Mutations in a minibinder against a Lichenicola PIN family toxin

The surface covered by the binder was a largely helical face of a putative toxin-antitoxin system toxin component, a PIN family protein from Lichenicola. It mixed exposed hydrophobic side chains with charged and polar ones and extended onto a neighbouring loop. The binder was a 64-residue protein of three helices.

Target sequence: MNVVIDASTIIGAALKVDSIPRQALLVTVLSHELVLSLPVFEEISEVLSRKKFARSIPEEVRTEILGMLLMSGLVVIPEETVCECRDPGDDIYLEAALAAGADVIVSSDADLLVMDPWRGIRILRPREFLELVGAGAGETT

Starting binder sequence: MREELLEMFEEFAKNVNVEAYPPDDLRRLVRHFAEHFLAQRGSDDEEEIEEAVEIVLDYIRANQ

Co-folded model of the target and the binder:
């Protein structure tokens, strides 16, 4: 599948190595097509640099996470402008998803999640995404 | 290390269409990563960041 991963999921992945968001990131990189665009990469890089994460996310982890994004097989240039999110800063994920023909956006952000499904694109929490693709710890079974 | 930095872009260089990618956008993407890469190594020196950016851009363009 072609998968967009938002900053909320990346923060969750960076905070804990064995977290559900981290598993969603790893499964995407290893078994699917991670979508990358400059606006998404910039937003993730900026969010990882915020002071509130300075003590909880070591620089080594930030570099590791960004390096995983660079393994993307689907680097896109968004051409359509989207202005539909309650938080306009989240429009970049919809724009990347359109440019890539994405199947899923993985997010923990309520402003994105409320829009599911959007133009045939699913917007799923990390756990829901792992269940969809048949991956993860199998915690409910 | 220069070798470690370039290894991080090995897959990206194979997958990006440099001819279609706006040059300023590509440079910004590389700079974002270079800043984090050098910060991991204890450096925030602008000259080192700019050098890293140019090295990576040359690498990406050479591997088209």
């Amino acid at each position: 599948m072609n998968v967009v991963i938002d900053a909320s999921t990346i923060i969750g992945a960076a905070l804990k190595v064995d977290s559900i968001p981290r598993q969603a990131l790893l499964v995407t990189v290893l078994s699917h097509e991670l979508v990358l665009s400059l606006p998404v990469f910039e937003e993730i890089s900026e969010v990882l640099s915020r002071k509130k994460f300075a003590r909880s996310i070591p620089e080594e982890v930030r570099t590791e996470i960004l390096g995983m994004l660079l393994m993307s097989g689907l680097v896109v240039i968004p051409e359509e402008t989207v202005c539909e999110c309650r938080d306009p800063g989240d429009d970049i994920y919809l724009e990347a998803a359109l440019a890539a023909g994405a199947d899923v956006i993985v997010s923990s952000d309520a402003d994105l999640l409320v829009m599911d499904p959007w133009r045939g694109i699913r917007i799923l929490r990390p756990r829901e995404f792992l269940e969809l693709v048949g991956a993860g710890a199998g915690e409910t079974t | 290390m220069r070798e470690e930095l370039l290894e991080m872009f090995e897959e990206f260089a194979k997958n990006v269409n440099v001819e279609a990618y706006p040059p300023d956008d590509l440079r910004r993407l590389v700079r974002h990563f270079a800043e984090h890469f050098l910060a991991q190594r204890g450096s925030d020196d602008e000259e080192e960041i700019e050098e890293a950016v140019e090295i990576v851009l040359d690498y990406i363009r050479a591997n088209q």

Every structure and outcome described here came from prediction, and none was checked by experiment.

In the starting model, Phe9 and Phe12 on the binder's first helix lay against target Leu70, and binder Tyr21, in the following loop, reached target Val75 and Ile77. The second helix ran across target Leu38, Phe41 and Glu42 toward Thr63 and Glu59. Each mutant was compared with the best design up to that point, called the parent sequence. All mutations were in the binder.

His36→Phe, on the second helix, was predicted to stabilize the complex. The histidine had hydrogen-bonded to target Ser45 and Ser49 and rested against Leu48, Arg62 and Leu66. With phenylalanine the binder shifted, and the ring settled on target Thr63, Gly67 and Met71. Glycine leaves room on a helix surface, which probably suited a flat, nonpolar ring. Binder Phe9 left target Leu70 and binder Phe12 lost its backbone hydrogen bond to that residue, but binder Met8 and Phe12 gained target Met71, and binder Asn15 formed a backbone hydrogen bond with target Val75. This mutant became the parent sequence.

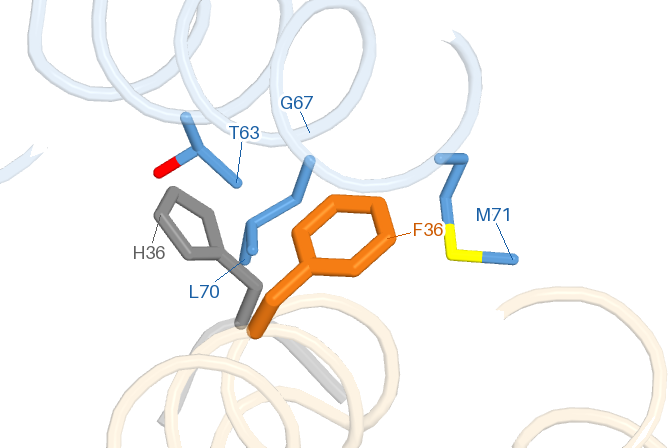
His36→Phe near target Thr63, Gly67, Leu70 and Met71, with the old binder laid onto the new pose, the old side chain gray, the new one orange and target residues blue. Dashes in these pictures mark polar contacts in a single prediction; the text goes by what most predictions agree on, which may be fewer bonds.

Tyr21→Phe also stabilized the predicted complex and was carried forward. In the shifted pose, the loop tyrosine had touched only target Ile77, whereas phenylalanine reached both Val75 and Ile77. Removing the hydroxyl plausibly made the side chain a better match for this aliphatic patch.

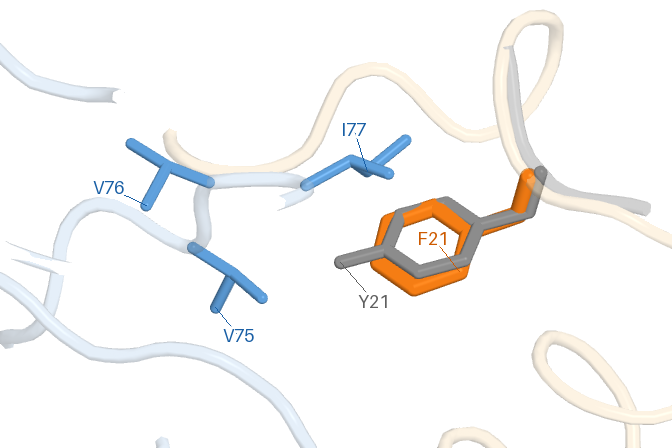
Tyr21→Phe beside target Val75, Val76 and Ile77.

Glu47→Asp left predicted stability about the same. Neither acid at this third-helix position made a lasting contact with the target, so the shorter side chain had little to alter. The parent sequence was retained.

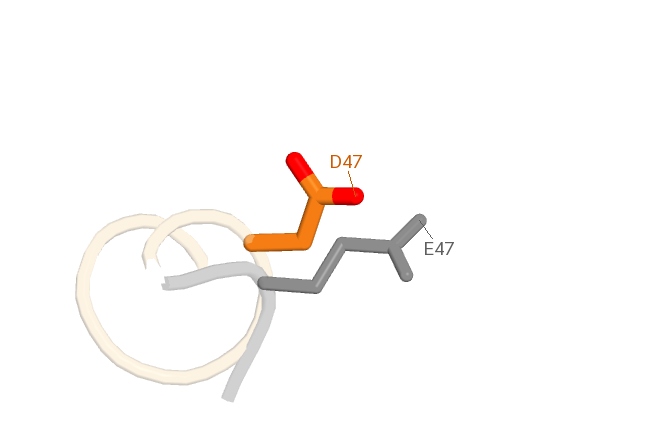
Glu47→Asp, with no target residue close enough to draw.

His32→Arg was predicted to destabilize the complex severely. From the second helix, histidine had lain against target Phe41, Glu42 and Leu70 and hydrogen-bonded to Glu42. Arginine made a salt bridge with Glu42 but no longer reached Leu70. Although binder Phe36 picked up that leucine, binder Asp25 lost target Leu38 and binder Phe33 lost target Met71. The new charge pair apparently could not replace a compact ring that fitted polar and nonpolar neighbours at once.

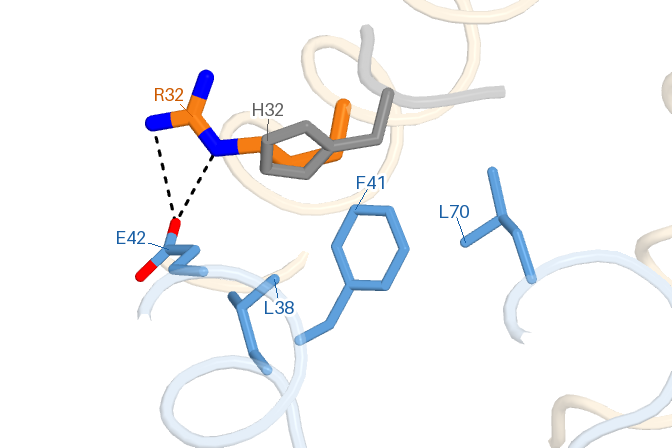
His32→Arg among target Leu38, Phe41, Glu42 and Leu70.

With Asp44→Ser, the modelled complex was essentially as stable as before. The mutation removed a charge from the loop between the second and third helices, where neither residue engaged the target steadily. It was not kept.

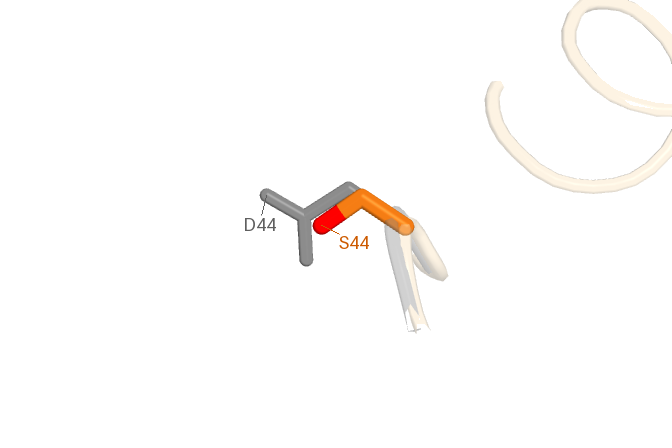
Asp44→Ser, with no target residue within drawing distance.

Glu7→Ala likewise made no appreciable difference to predicted stability and was set aside. Alanine generally suits a helix, but this first-helix position had no persistent target partner before or after the change.

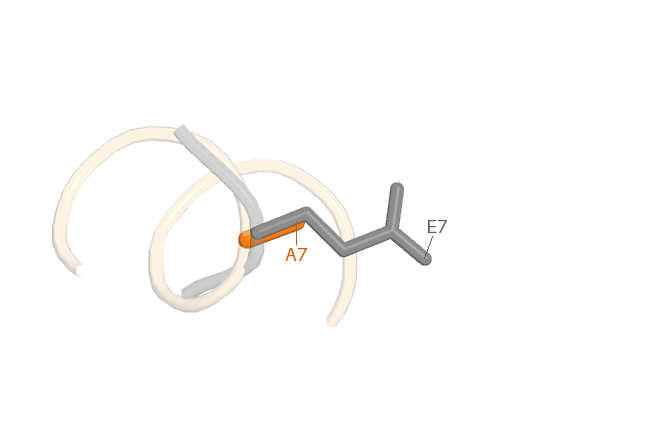
Glu7→Ala, with no target residue near enough to show.

The combination Phe12→Ile + Leu29→Gln + Phe33→Val greatly destabilized the complex in the prediction. In the parent sequence, Phe12 had covered target Leu70 and Met71, Leu29 had met target Leu38, and Phe33 had leaned on target Met71. The mutant could not be placed reliably, so its contacts were unknown. Trading two rings for smaller, β-branched side chains and a leucine for a polar amide probably stripped away too much hydrophobic packing, though no single mutation could be blamed.

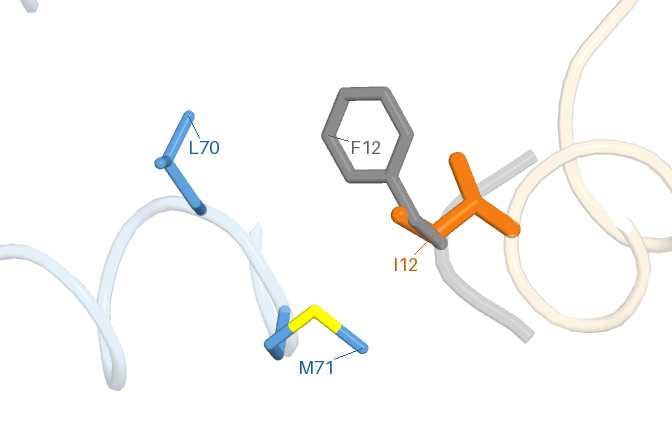
Phe12→Ile near target Leu70 and Met71, with the mutant laid onto the earlier design's pose.

For Asn15→Val + Asp25→Glu + Leu29→Val, the prediction was again a large destabilization. Asn15, on the first helix, had sat against target Gly73 while bonding to the backbone of Val75, and Asp25 and Leu29, on the second, had both touched target Leu38. No dependable binding arrangement emerged for the mutant. Valine is a relatively poor helix former, and both sites may have been disturbed, but the individual effects could not be separated.

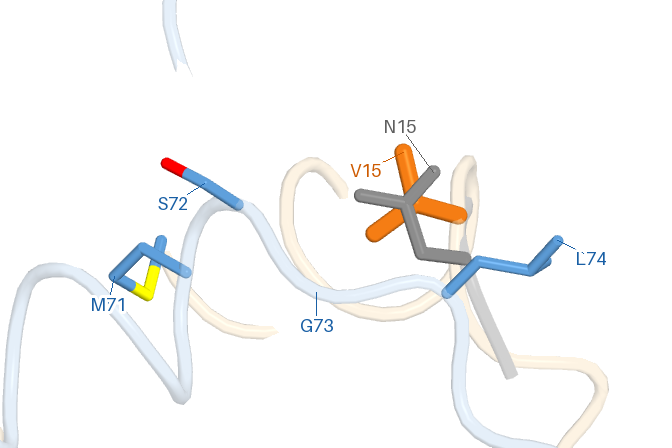
Asn15→Val with target Met71, Ser72, Gly73 and Leu74.

Glu48→Asp was predicted neither to stabilize nor to destabilize the complex noticeably. Like its neighbour on the third helix, this position had no steady hold on the target with either side chain, and the parent sequence stood.

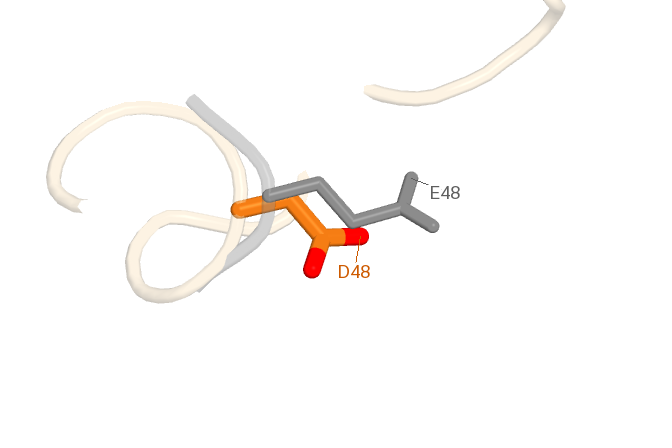
Glu48→Asp, with no target residue close enough to appear.

Phe33→Ala, on the second helix, sharply destabilized the computed complex. The ring had pressed against target Met71, whereas alanine only grazed Leu70. A methyl group presumably left much of the ring's space unfilled. Because this mutation was made alone, it gave direct support for a large side chain at binder position 33.

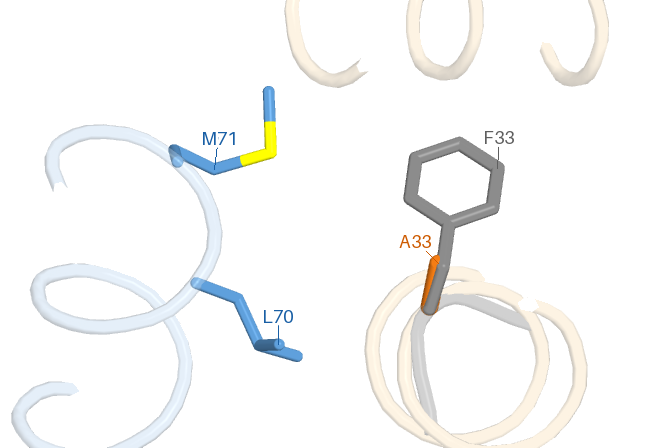
Phe33→Ala next to target Leu70 and Met71.

Ala20→Tyr was predicted to destabilize the complex. Alanine in this loop had only brushed target Ile77, and the much larger tyrosine did no more, while binder Asn15 lost its contact with target Gly73. The added bulk may have unsettled the nearby interface without supplying useful packing of its own.

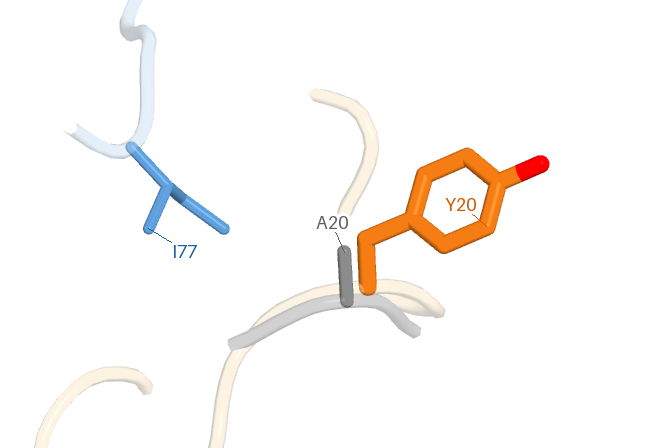
Ala20→Tyr beside target Ile77.

Met8→Phe, on the first helix, also lowered predicted stability. Both side chains lay against target Met71, but in the mutant binder Phe33 lost that methionine and binder Phe21 lost target Val75. A rigid ring probably shared the space around Met71 less readily than a flexible chain did.

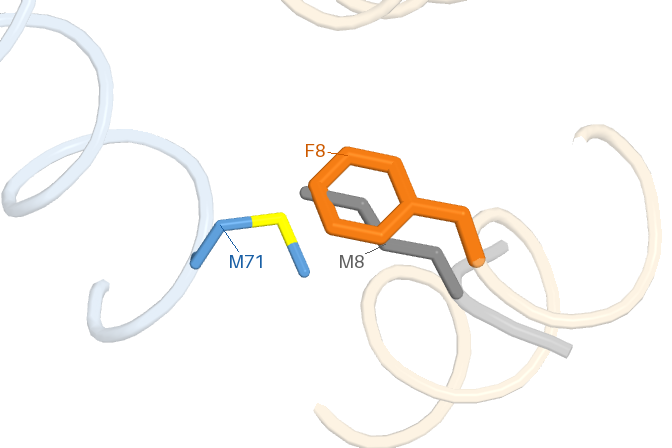
Met8→Phe beside target Met71.

Asn15→Met brought a large predicted destabilization. Methionine still touched target Gly73, but the backbone hydrogen bond to target Val75 disappeared, as did the contact between binder Glu11 and target Met71. Although that bond joined main-chain atoms, it seemed to depend on the side chain, perhaps because the shorter asparagine let the two backbones approach closely.

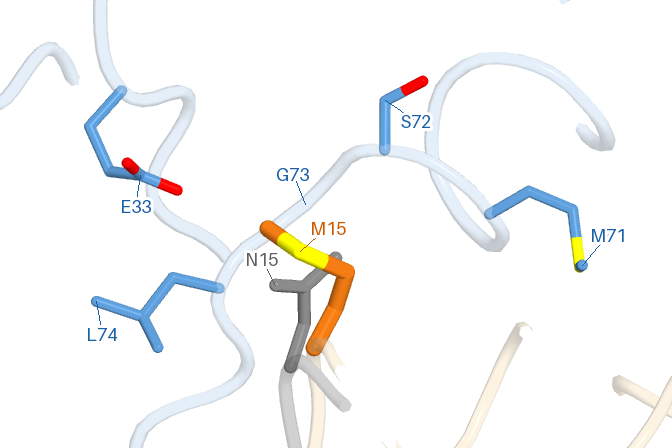
Asn15→Met with target Glu33, Met71, Ser72, Gly73 and Leu74.

Arg28→Phe, on the second helix, was predicted to destabilize the complex strongly. Arginine had both lain along target Leu38 and formed a salt bridge with target Glu42. Phenylalanine preserved only the leucine contact, and binder Asn15 also came away from target Gly73. Losing the charge pair was the likeliest cause, since a nonpolar ring cannot offer a carboxylate the same partnership.

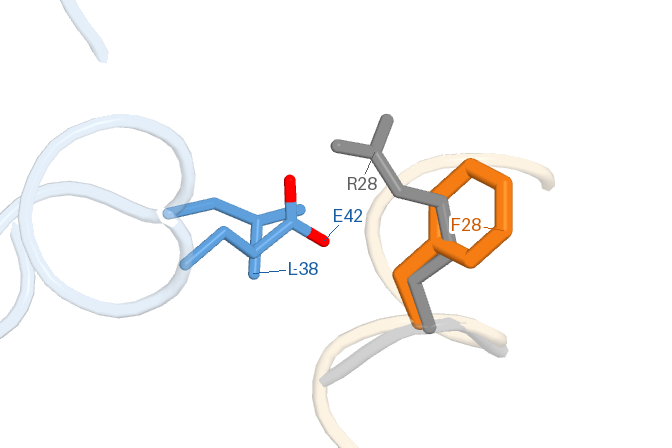
Arg28→Phe near target Leu38 and Glu42.

With Glu11→Arg + Phe21→Met + Phe33→Lys, the modelled complex was heavily destabilized. Glu11, on the first helix, had rested on target Met71, which arginine scarcely reached. Methionine at position 21 kept target Ile77 but not Val75. Lysine at position 33 exchanged the ring's packing on target Met71 for a hydrogen bond to the backbone of target Leu70, a residue that binder Phe12 lost and binder Phe36 gained. Poorer coverage of Met71 was consistent with the alanine result at position 33, although the lysine was not tested alone.

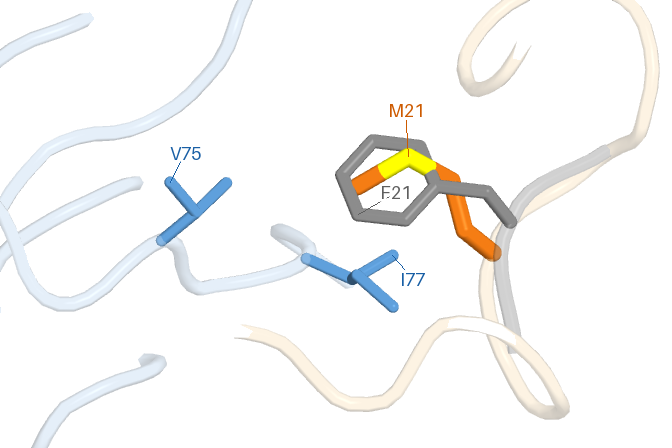
Phe21→Met beside target Val75 and Ile77.

Phe21→Leu + Pro22→Lys + Ser43→Ile was predicted to stabilize the complex, and all three loop mutations entered the parent sequence. Leucine held target Ile77 and gave up Val75, while positions 22 and 43 made no sustained target contact before or after. The contacts did not explain the gain, and it could not be assigned to any one mutation. The result did suggest that position 21 need not be aromatic.

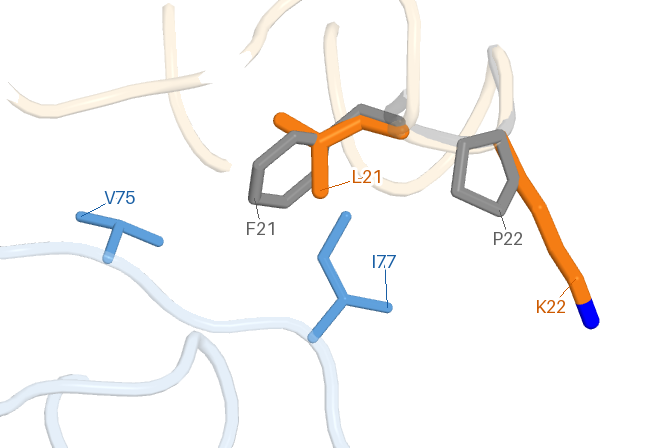
Phe21→Leu + Pro22→Lys near target Val75 and Ile77.

Leu29→Phe destabilized the predicted complex relative to this new parent sequence. Leucine on the second helix had touched target Leu38, and phenylalanine kept that contact while adding target Val75. The contacts alone did not account for the loss, though the ring may have been too bulky to sit comfortably there.

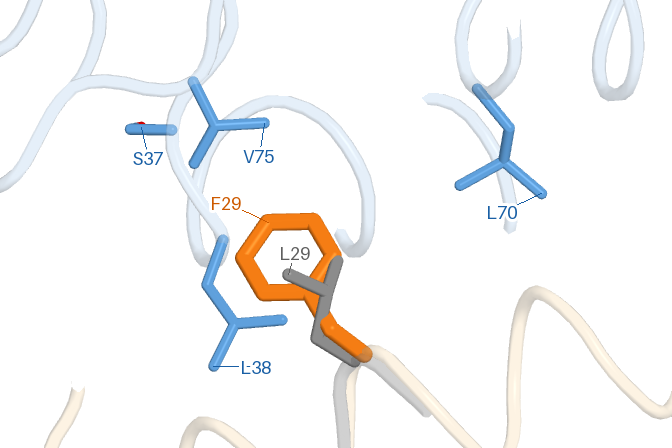
Leu29→Phe among target Ser37, Leu38, Leu70 and Val75.

The best design overall carried Tyr21→Leu + Pro22→Lys + His36→Phe + Ser43→Ile relative to the start, with position 21 having passed through phenylalanine. Its complex was predicted to be far more stable than the starting one, and its interface was modelled with confidence.

Final binder sequence: MREELLEMFEEFAKNVNVEALKPDDLRRLVRHFAEFFLAQRGIDDEEEIEEAVEIVLDYIRANQ

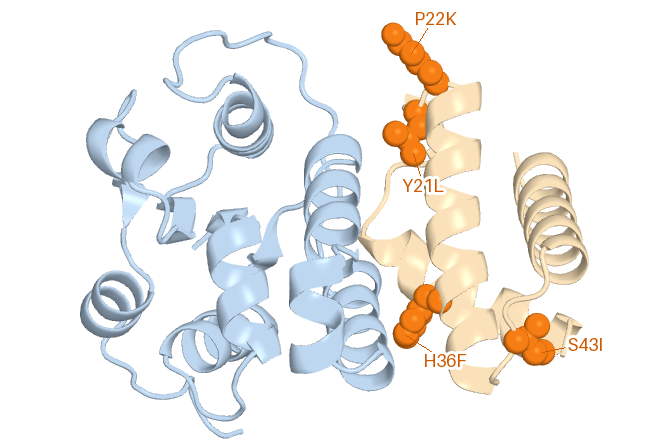
The whole final complex, with the target pale blue, the binder pale orange and the side chains that differ from the start as orange spheres.

Taken together, the predictions favored a binder that wrapped target Leu70 and Met71 in hydrophobic side chains. That meant a flexible methionine at binder position 8 and phenylalanines at 12, 33 and 36, the last also lying over target Thr63 and Gly67. Along the target loop, they favored binder Asn15 with its backbone bond to target Val75, binder Val16 against that same residue, and a nonpolar side chain such as leucine or phenylalanine at position 21 against target Ile77. Around target Leu38, Phe41 and Glu42, the preferred binder chemistry was mixed: Asp25 and a moderately sized Leu29 on the leucine, Arg28 for the salt bridge, and a compact His32 that both packed and hydrogen-bonded.

The predictions disfavored shrinking binder Phe33, replacing Arg28 with a nonpolar ring, putting long side chains at 15 or 32, and adding aromatic bulk at 8, 20 or 29. Small changes at binder positions 7, 44, 47 and 48, which had no steady target partners, offered neither benefit nor harm.